A nanobody against a DUF2147 domain-containing protein

The starting design is a 115-residue nanobody that sits against a DUF2147 domain-containing protein from Pseudomonadota, touching it with all three CDR loops. Every structure and outcome here is a model's prediction, plausible but untested by experiment.

Target sequence: MKLSMKTKAIVLAGLTTLSMSVMAAEPIIGTWQTYEDGQAKAQVRISQSGNTFTGVLVHGNTEKAKKYEGKTVLVGFKSVGNNAYEGKAKDPRWGFGLPATINVNGSHLSIKVPVKGSQTWSRIK

Starting binder sequence: QLQLVESGGGLVQAGGSMRLSCAASRNIIAYDMGWHRQAPGKQRELVAKIMDSYTKYADSVKGRFTISRDNTKNTVYLQMNSLKVEDTAVYYCAATRFFRDKDYWGQGTQVTVSS

The predicted pose of the binder on its target:
């Protein structure tokens, strides 16, 4: 019966990778409800890929918004501390994004696009 | 609430030029502006749109039409050159905002191109 030192090294390597995966505590991550004129418009799922955050329109509450399900609407966001993020907001009707800032406060997300305006979204999950 | 009023339409011979104007009831700097047209028996179609300095045109009008805006006058223009009979339509000014779905529409101006 041969239990060797080689077996211990493999098990320990697995534990260190699990510790690295517990980094998903960023307040921007989740599914967010958007509004237009007080009415539910769309749901955006924000997830992490590497060191950036991406938002995808996963559900349209209106017929207009349903046309854009699956489209990326938040591109290349990075944390700048204090629950604030900077990146680009992409309107699917145009082929590019504009600079935007996001601030997360509890269950609310504020997104601002200079000159164009701002919105407040509500956390679903 | 944003109100839009088109002007400058009328009768023009093929090969001629015409400039349409769209006056907005308030500041338009935050708005994406556009021109659409509807020919008899056809669906309304995008002609041109502008966001800041970025423009997009329908293939049928590229090189002939130019959209522009003057934010100090709350006005959007459509310069139409080398007009063709198929450009005959009611032309509508439209506005929306970045990241918003609500549209604002004018009542339209008739453009008639005679051969």
């Amino acid at each position: 019966m041969k239990l060797s030192m080689k077996t211990k090294a493999i098990v320990l390597a697995g534990l260190t990778t699990l510790s690295m995966s517990v980094m998903a505590a960023e307040p921007i991550i989740g599914t967010w409800q958007t509004y237009e004129d007080g009415q539910a418009k769309a749901q955006v799922r924000i997830s992490q890929s590497g060191n950036t955050f991406t938002g995808v329109l996963v559900h349209g509450n209106t017929e207009k918004a349903k046309k854009y399900e699956g489209k990326t609407v938040l591109v290349g966001f990075k944390s700048v501390g204090n629950n604030a993020y900077e990146g680009k907001a992409k309107d699917p009707r145009w082929g590019f994004g504009l600079p935007a800032t996001i601030n997360v406060n509890g269950s609310h997300l504020s997104i601002k696009v200079p000159v164009k305006g701002s919105q407040t979204w509500s956390r679903i999950k | 609430q944003l109100q839009l009023v088109e002007s400058g339409g009328g009768l023009v011979q093929a090969g001629g030029s015409m400039r349409l104007s769209c006056a907005a009831s308030r500041n338009i700097i935050a708005y994406d502006m556009g021109w659409h047209r509807q020919a008899p028996g056809k669906q309304r179609e995008l002609v041109a749109k502008i966001m800041d300095s970025y423009t997009k045109y329908a293939d049928s009008v590229k090189g002939r039409f130019t959209i522009s805006r003057d934010n100090t006058k709350n006005t959007v223009y459509l310069q139409m050159n080398s007009l063709k009979v198929e450009d005959t339509a009611v032309y509508y000014c439209a506005a929306t905002r970045f990241f918003r779905d609500k549209d604002y529409w004018g009542q339209g101006t008739q453009v008639t191109v005679s051969s």

Numbering is sequential along each chain, with no antibody scheme applied. Target residues are always labelled as such, and all others are the binder's. CDR1 lies against target Val115 and Lys116, CDR2 covers target Trp94 and Phe96, and CDR3 runs along target Ala89 to Arg93 and on to target Glu36 and Lys64. Each round alters the parent sequence, the best design so far, and only improvements carry forward.

Round 1 tries R100F in CDR3. Arg100 rests against target Glu36, forms a salt bridge with target Asp37 and hydrogen-bonds through its backbone to target Arg93. With R100F, predicted binding suffers badly. The ring settles against target Thr34 and Trp121 instead, and neighbouring residues lose backbone bonds to target Lys41 and Lys64. This new placement may pull the loop out of position.

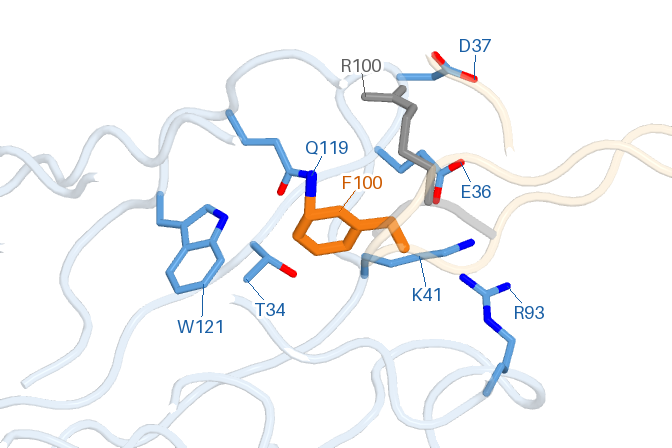
R100F near target Thr34, Glu36, Asp37 and Trp121, with the old side chain gray, the new one orange and target residues blue. Dashes in these pictures mark polar contacts in a single prediction; the discussion ignores those that don't recur across predictions.

Round 2 tries F99L next door. Phe99 sits in a pocket formed by target Val73, Ala89, Lys90, Asp91 and Trp121. The model says F99L strengthens the interface, so it enters the parent sequence. Leu99 keeps the backbone bonds to target Lys41, Asp91 and Gln119 but packs only against target Asp91, while Met51 reaches target Lys116. These contacts do not readily explain the gain.

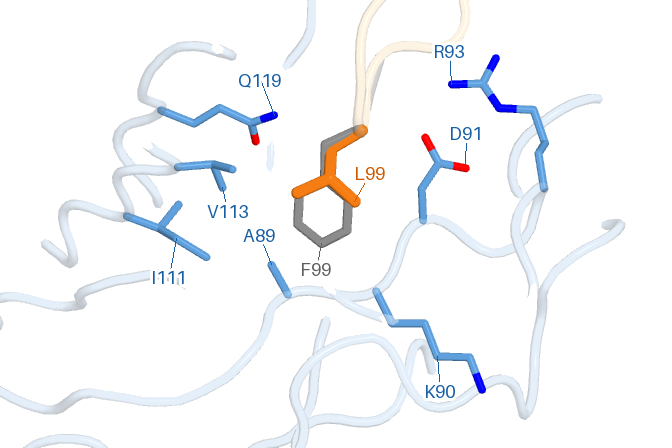
F99L among target Ala89, Lys90, Asp91 and Gln119.

Round 3 tries L99W, replacing the leucine that leans on target Asp91. It would seem that L99W leaves predicted affinity higher, and it is kept. Trp99 recovers the phenylalanine's pocket contacts, adds target Leu74 and Ile111, and hydrogen-bonds to the backbone of target Lys90, though the bond to target Gln119 goes. Asp101 gains a salt bridge to target Lys41 as Asp103 loses one to target Lys64. The indole probably suits this pocket because it offers both a broad nonpolar face and a hydrogen-bond donor.

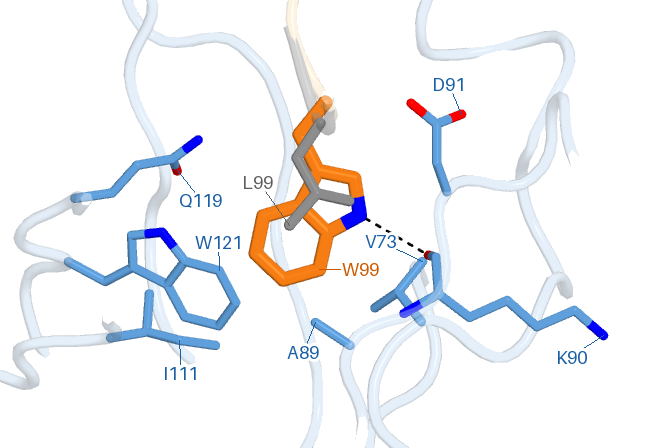
L99W among target Val73, Lys90, Ile111 and Trp121.

Round 4 tries R97S in CDR3. Arg97 hydrogen-bonds to the backbone of target Lys116, and its own backbone bonds to target Arg93. The variant is predicted to be a far worse binder than the parent sequence. The model cannot place it reliably, so there are no new contacts to interpret. Serine is presumably too short to replace arginine's reach.

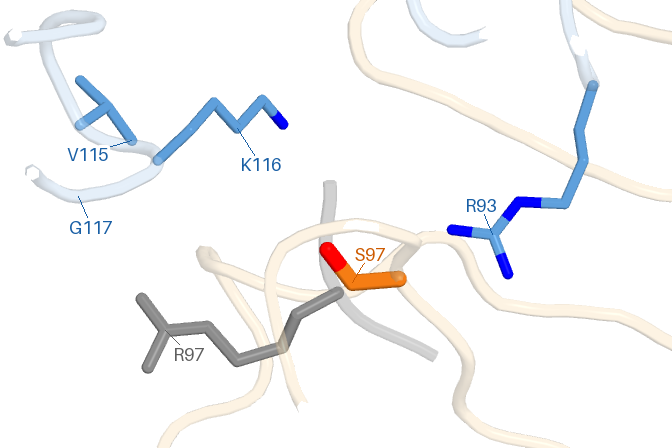
R97S laid onto the earlier design's pose, beside target Arg93, Val115 and Lys116.

Round 5 tries Y54W in CDR2, where Tyr54 lies against target Phe96. As the model sees it, Y54W is a large loss for binding. Trp54 still meets that ring, but Ile29 leaves target Val115 and Asp32 loses its hydrogen bond to target Trp94. The extra bulk may disturb how CDR1 sits.

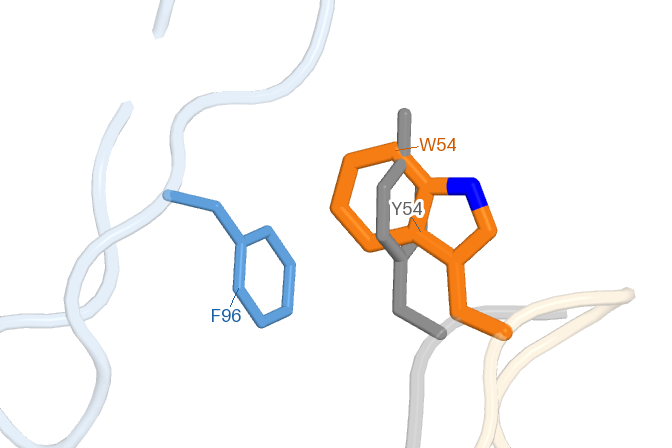
Y54W beside target Phe96.

Round 6 tries T96D in CDR3, where Thr96 now only grazes target Arg93. With this change, computed binding falls steeply. Asp96 forms a salt bridge with that arginine, but Asp32 loses both its hydrogen bond and its packing with target Trp94. The new charge pair apparently does not repay the disturbance around it.

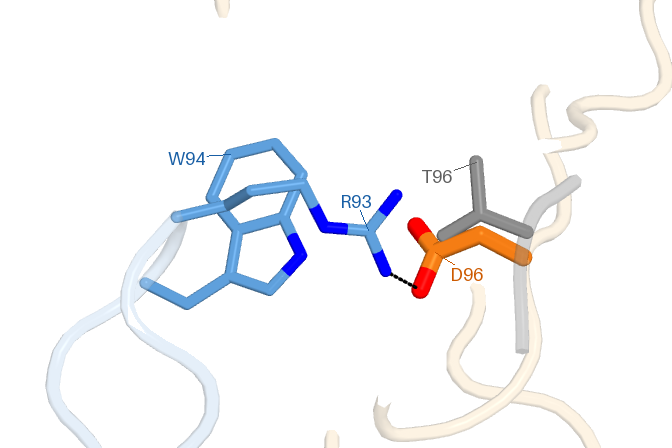
T96D beside target Arg93 and Trp94.

Round 7 tries R100Y/D103Y in CDR3. Arg100 contacts target Glu36, Asp37 and Arg93, while Asp103 just brushes target Lys64. The model says the pair strengthens the interface, and both changes carry forward. Tyr100 gives up the salt bridge to target Asp37 but keeps the other contacts, and Tyr103 hydrogen-bonds to target Arg93. Asp32 stops packing against target Trp94. The new hydrogen bond may help, but neither change can be credited alone.

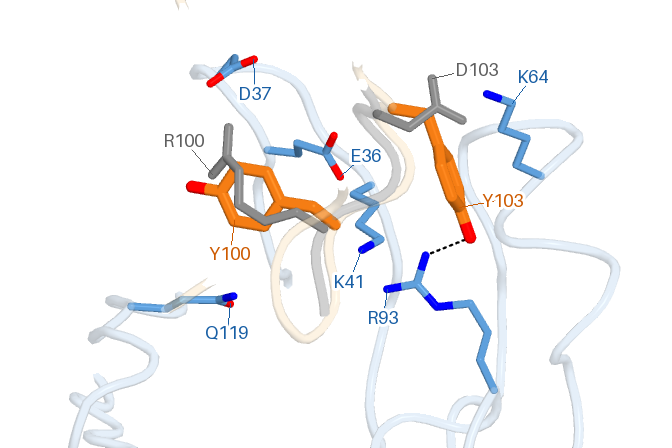
R100Y/D103Y with target Glu36, Asp37, Lys64 and Arg93.

Round 8 tries Y100D. Tyr100 rests on target Glu36, with its backbone bonded to target Arg93. It would seem that Y100D leaves modelled affinity far lower. No dependable pose emerges, but a carboxylate here would probably be repelled by target Glu36 and Asp37.

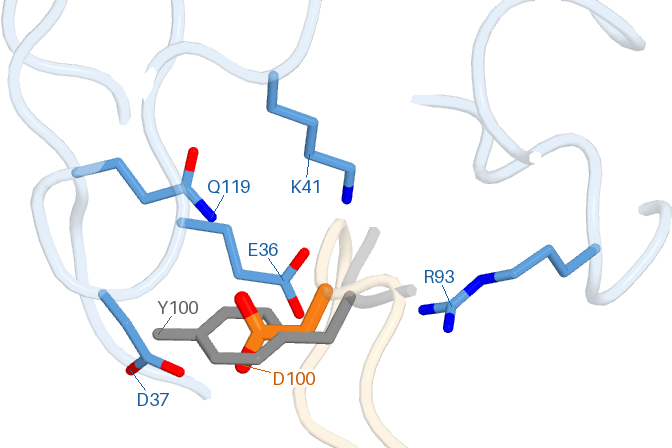
Y100D near target Glu36, Asp37 and Arg93.

Round 9 tries Y54S, replacing the ring that meets target Phe96. The variant is expected to bind much less well than the parent sequence. Ser54 finds no stable partner. Although Asp32 and Thr96 pick up new contacts, the hydrogen bonds from Asp32 to target Trp94 and from Lys49 to target Arg93 disappear. With both a larger and a smaller residue faring badly, tyrosine's size seems well matched to this spot.

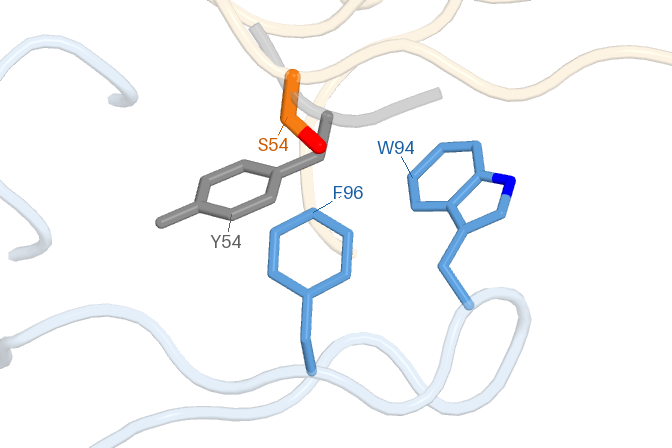
Y54S near target Trp94 and Phe96.

Round 10 tries F98G in CDR3. Phe98 nestles among target Ala89, Lys90, Asp91, Leu98, Val113 and Lys116. In the model's view, F98G is a heavy loss for binding. The variant cannot be positioned with confidence. Glycine probably leaves this hollow empty and makes the loop more flexible too.

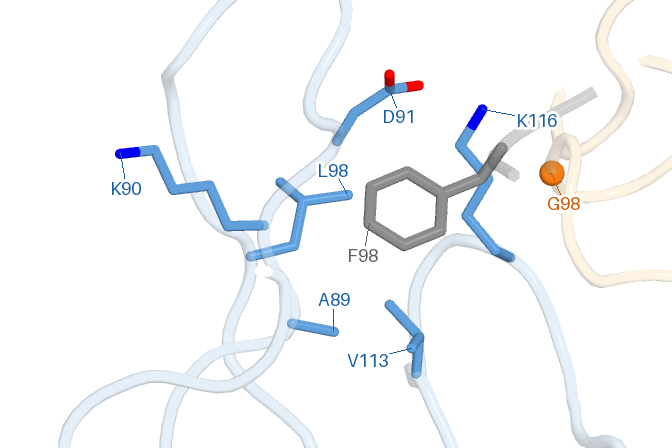
F98G among target Ala89, Leu98, Val113 and Lys116.

Round 11 tries Y103F, at the tyrosine that hydrogen-bonds to target Arg93. Predicted binding is essentially unaffected, and the parent sequence keeps Tyr103. Phe103 makes only glancing contact with the arginine, which suggests that the hydroxyl's bond contributes little.

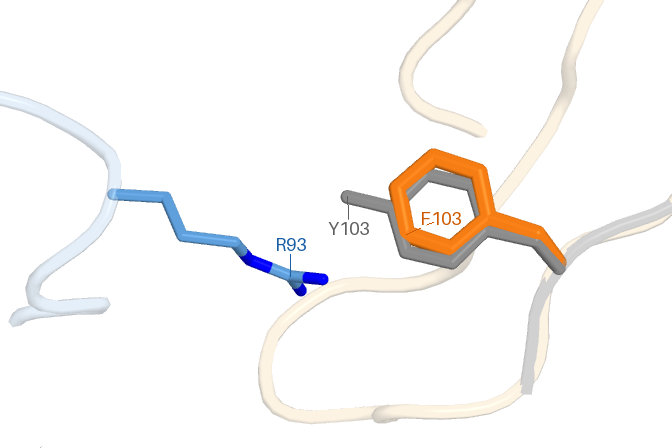
Y103F beside target Arg93.

Round 12 tries K49M in CDR2. Lys49 lies along target Trp94 and hydrogen-bonds to the backbone of target Arg93. The model says K49M greatly weakens the interface. Met49 keeps the packing but cannot donate the bond. Asp32 trades its bond to target Trp94 for a salt bridge to target Lys116, and Met51 leaves target Leu98 and Lys116. Lysine's amino group likely helps hold this region in register.

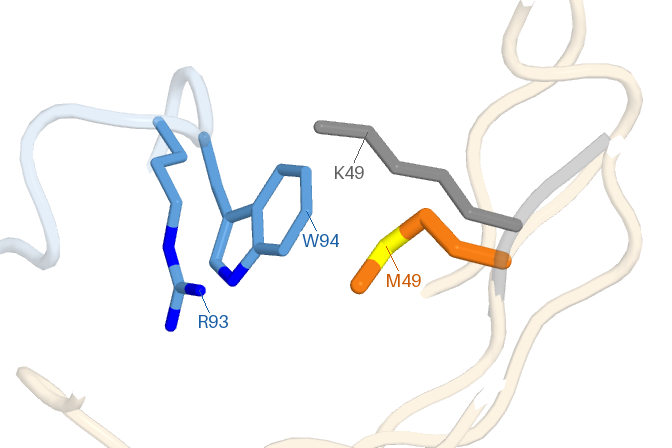
K49M beside target Arg93 and Trp94.

Round 13 tries T96S/W99F. Thr96 lightly touches target Arg93, and Trp99 fills its pocket while bonding to the backbone of target Lys90. The pair appears to leave predicted affinity lower. Ser96 hydrogen-bonds to target Arg93, but Phe99 lacks the bond to target Lys90 and no longer reaches target Leu74 or Ile111. Earlier rounds point to the lost indole as the likely cause, though the serine's share is not isolated.

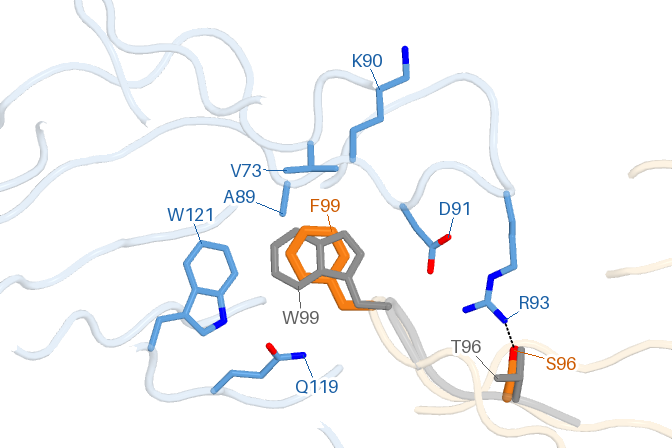
T96S/W99F with target Val73, Lys90, Arg93 and Trp121.

Round 14 tries A30W/K49I. Ala30 in CDR1 skims target Val115 and Lys116, while Lys49 engages target Arg93 and Trp94. This variant is modelled as a much poorer binder than the parent sequence. Trp30 makes no firmer contact than alanine did. Ile49 keeps the packing without the hydrogen bond, and Asp52 loses its salt bridge to target Lys116. The resemblance to K49M suggests that losing lysine matters, but Trp30 may contribute.

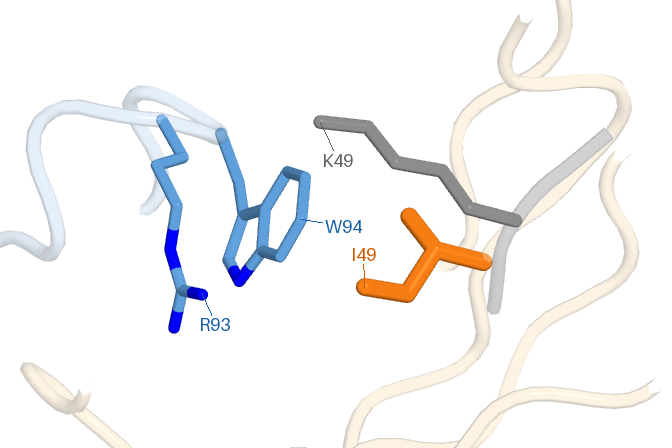
K49I beside target Arg93 and Trp94.

Round 15 tries Y103P, again at the tyrosine bonded to target Arg93. As the model sees it, Y103P is a loss for binding. Pro103 only brushes target Lys64, and Met51 slips off target Leu98 and Lys116. Since phenylalanine is tolerated without the hydrogen bond, the cost more likely comes from losing the aromatic ring or from proline's constrained backbone.

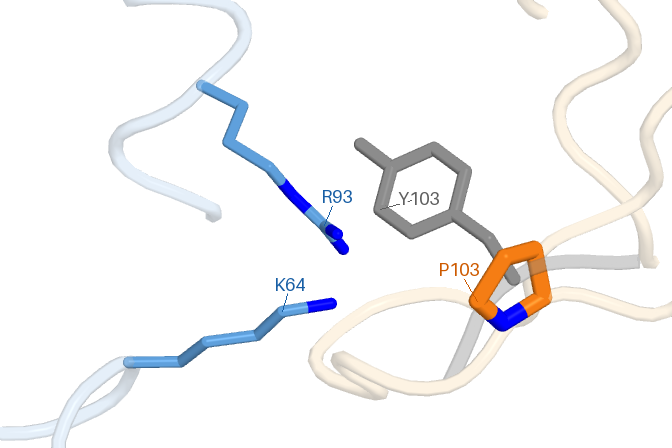
Y103P near target Lys64 and Arg93.

Round 16 tries Y100V, replacing the ring that rests on target Glu36. Computed binding is about the same, and Tyr100 stays. Val100 drops that packing but keeps the backbone bond to target Arg93, to which Thr96 now also bonds. Backbone placement seems to matter more here than the ring.

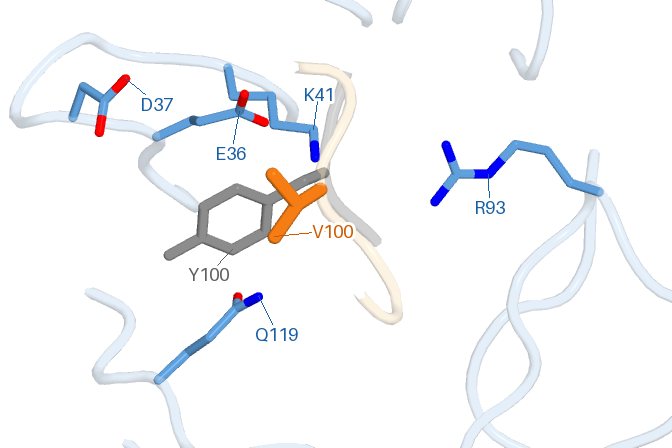
Y100V near target Glu36, Asp37 and Arg93.

Round 17 tries D101E in CDR3. Asp101 pairs with target Lys41, hydrogen-bonds to target Thr62, and makes backbone bonds to target Lys64 and the like-charged target Glu36. The model says D101E leaves the interface about as strong, so Asp101 remains. Glu101 loses the salt bridge and the backbone bond to target Lys64, but adds packing against target Thr62. This polar patch apparently accepts either arrangement.

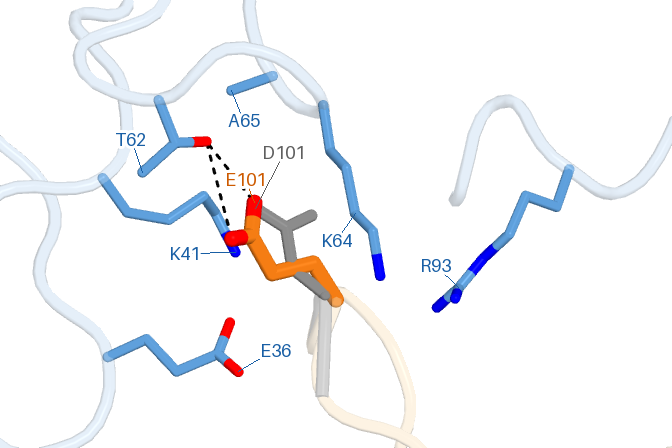
D101E among target Glu36, Lys41, Thr62 and Lys64.

Round 18 tries R97T, at the arginine that reaches the backbone of target Lys116. It would seem that R97T leaves predicted affinity much lower. Thr97 keeps its backbone bond to target Arg93 but loses the link to target Lys116. As with serine, a short side chain probably cannot span the gap.

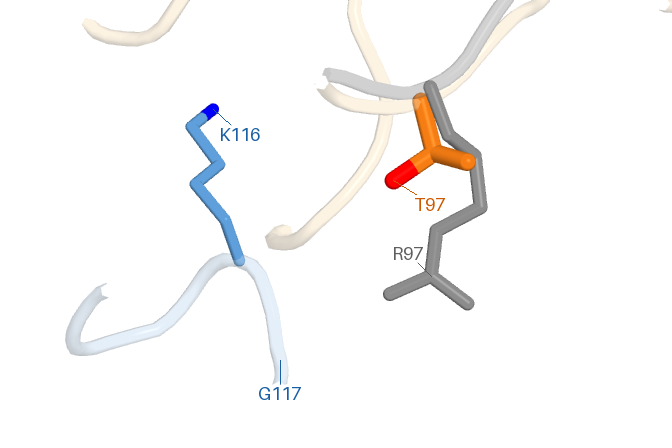
R97T near target Lys116 and Gly117.

Round 19 tries F98Y, adding a hydroxyl to the ring held in the hollow by target Ala89, Leu98 and Val113. The variant is predicted to bind far worse than the parent sequence. Tyr98 still touches target Ala89, Asp91 and Val113, but loses target Lys90, Leu98 and Lys116. The site probably has neither room nor a partner for the polar group.

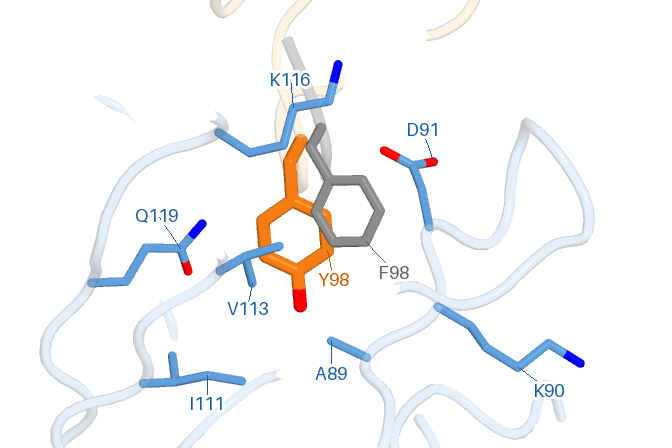
F98Y among target Ala89, Asp91, Val113 and Lys116.

The best design overall is the parent sequence from round 7, which differs from the start by F99W/R100Y/D103Y. It is predicted to bind far better than the starting design, and its interface is modelled with confidence.

Final binder sequence: QLQLVESGGGLVQAGGSMRLSCAASRNIIAYDMGWHRQAPGKQRELVAKIMDSYTKYADSVKGRFTISRDNTKNTVYLQMNSLKVEDTAVYYCAATRFWYDKYYWGQGTQVTVSS

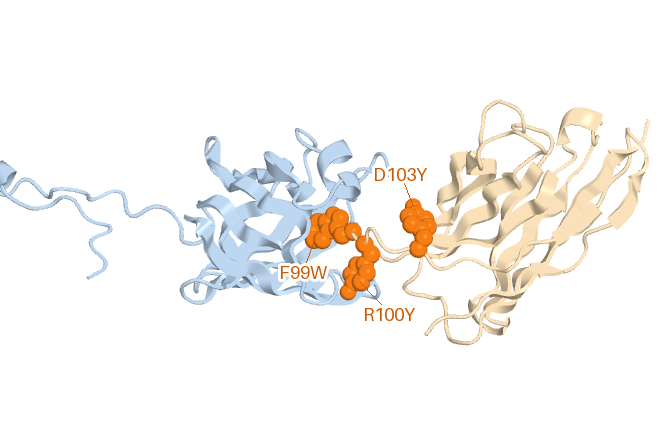
The final complex, with the target pale blue, the binder pale orange and the side chains that differ from the start as orange spheres.

For this target, the predictions favor a binder anchored by CDR3, with Arg97 reaching the backbone of target Lys116, Phe98 in the hollow by target Leu98 and Val113, and Trp99 filling the adjoining pocket while bonding to the backbone of target Lys90. In CDR2 they favor Lys49, which can both lie along target Trp94 and donate a hydrogen bond, and a tyrosine-sized ring at position 54 against target Phe96. There is more freedom further along CDR3, where tyrosine or valine serves at 100, aspartate or glutamate at 101, and tyrosine or phenylalanine at 103.

The predictions disfavor short side chains at 97, glycine or an added hydroxyl at 98, nonpolar replacements at 49, and tryptophan or serine at 54. They also argue against aspartate at 96 or 100, proline at 103, and phenylalanine at 100, at least in the starting loop.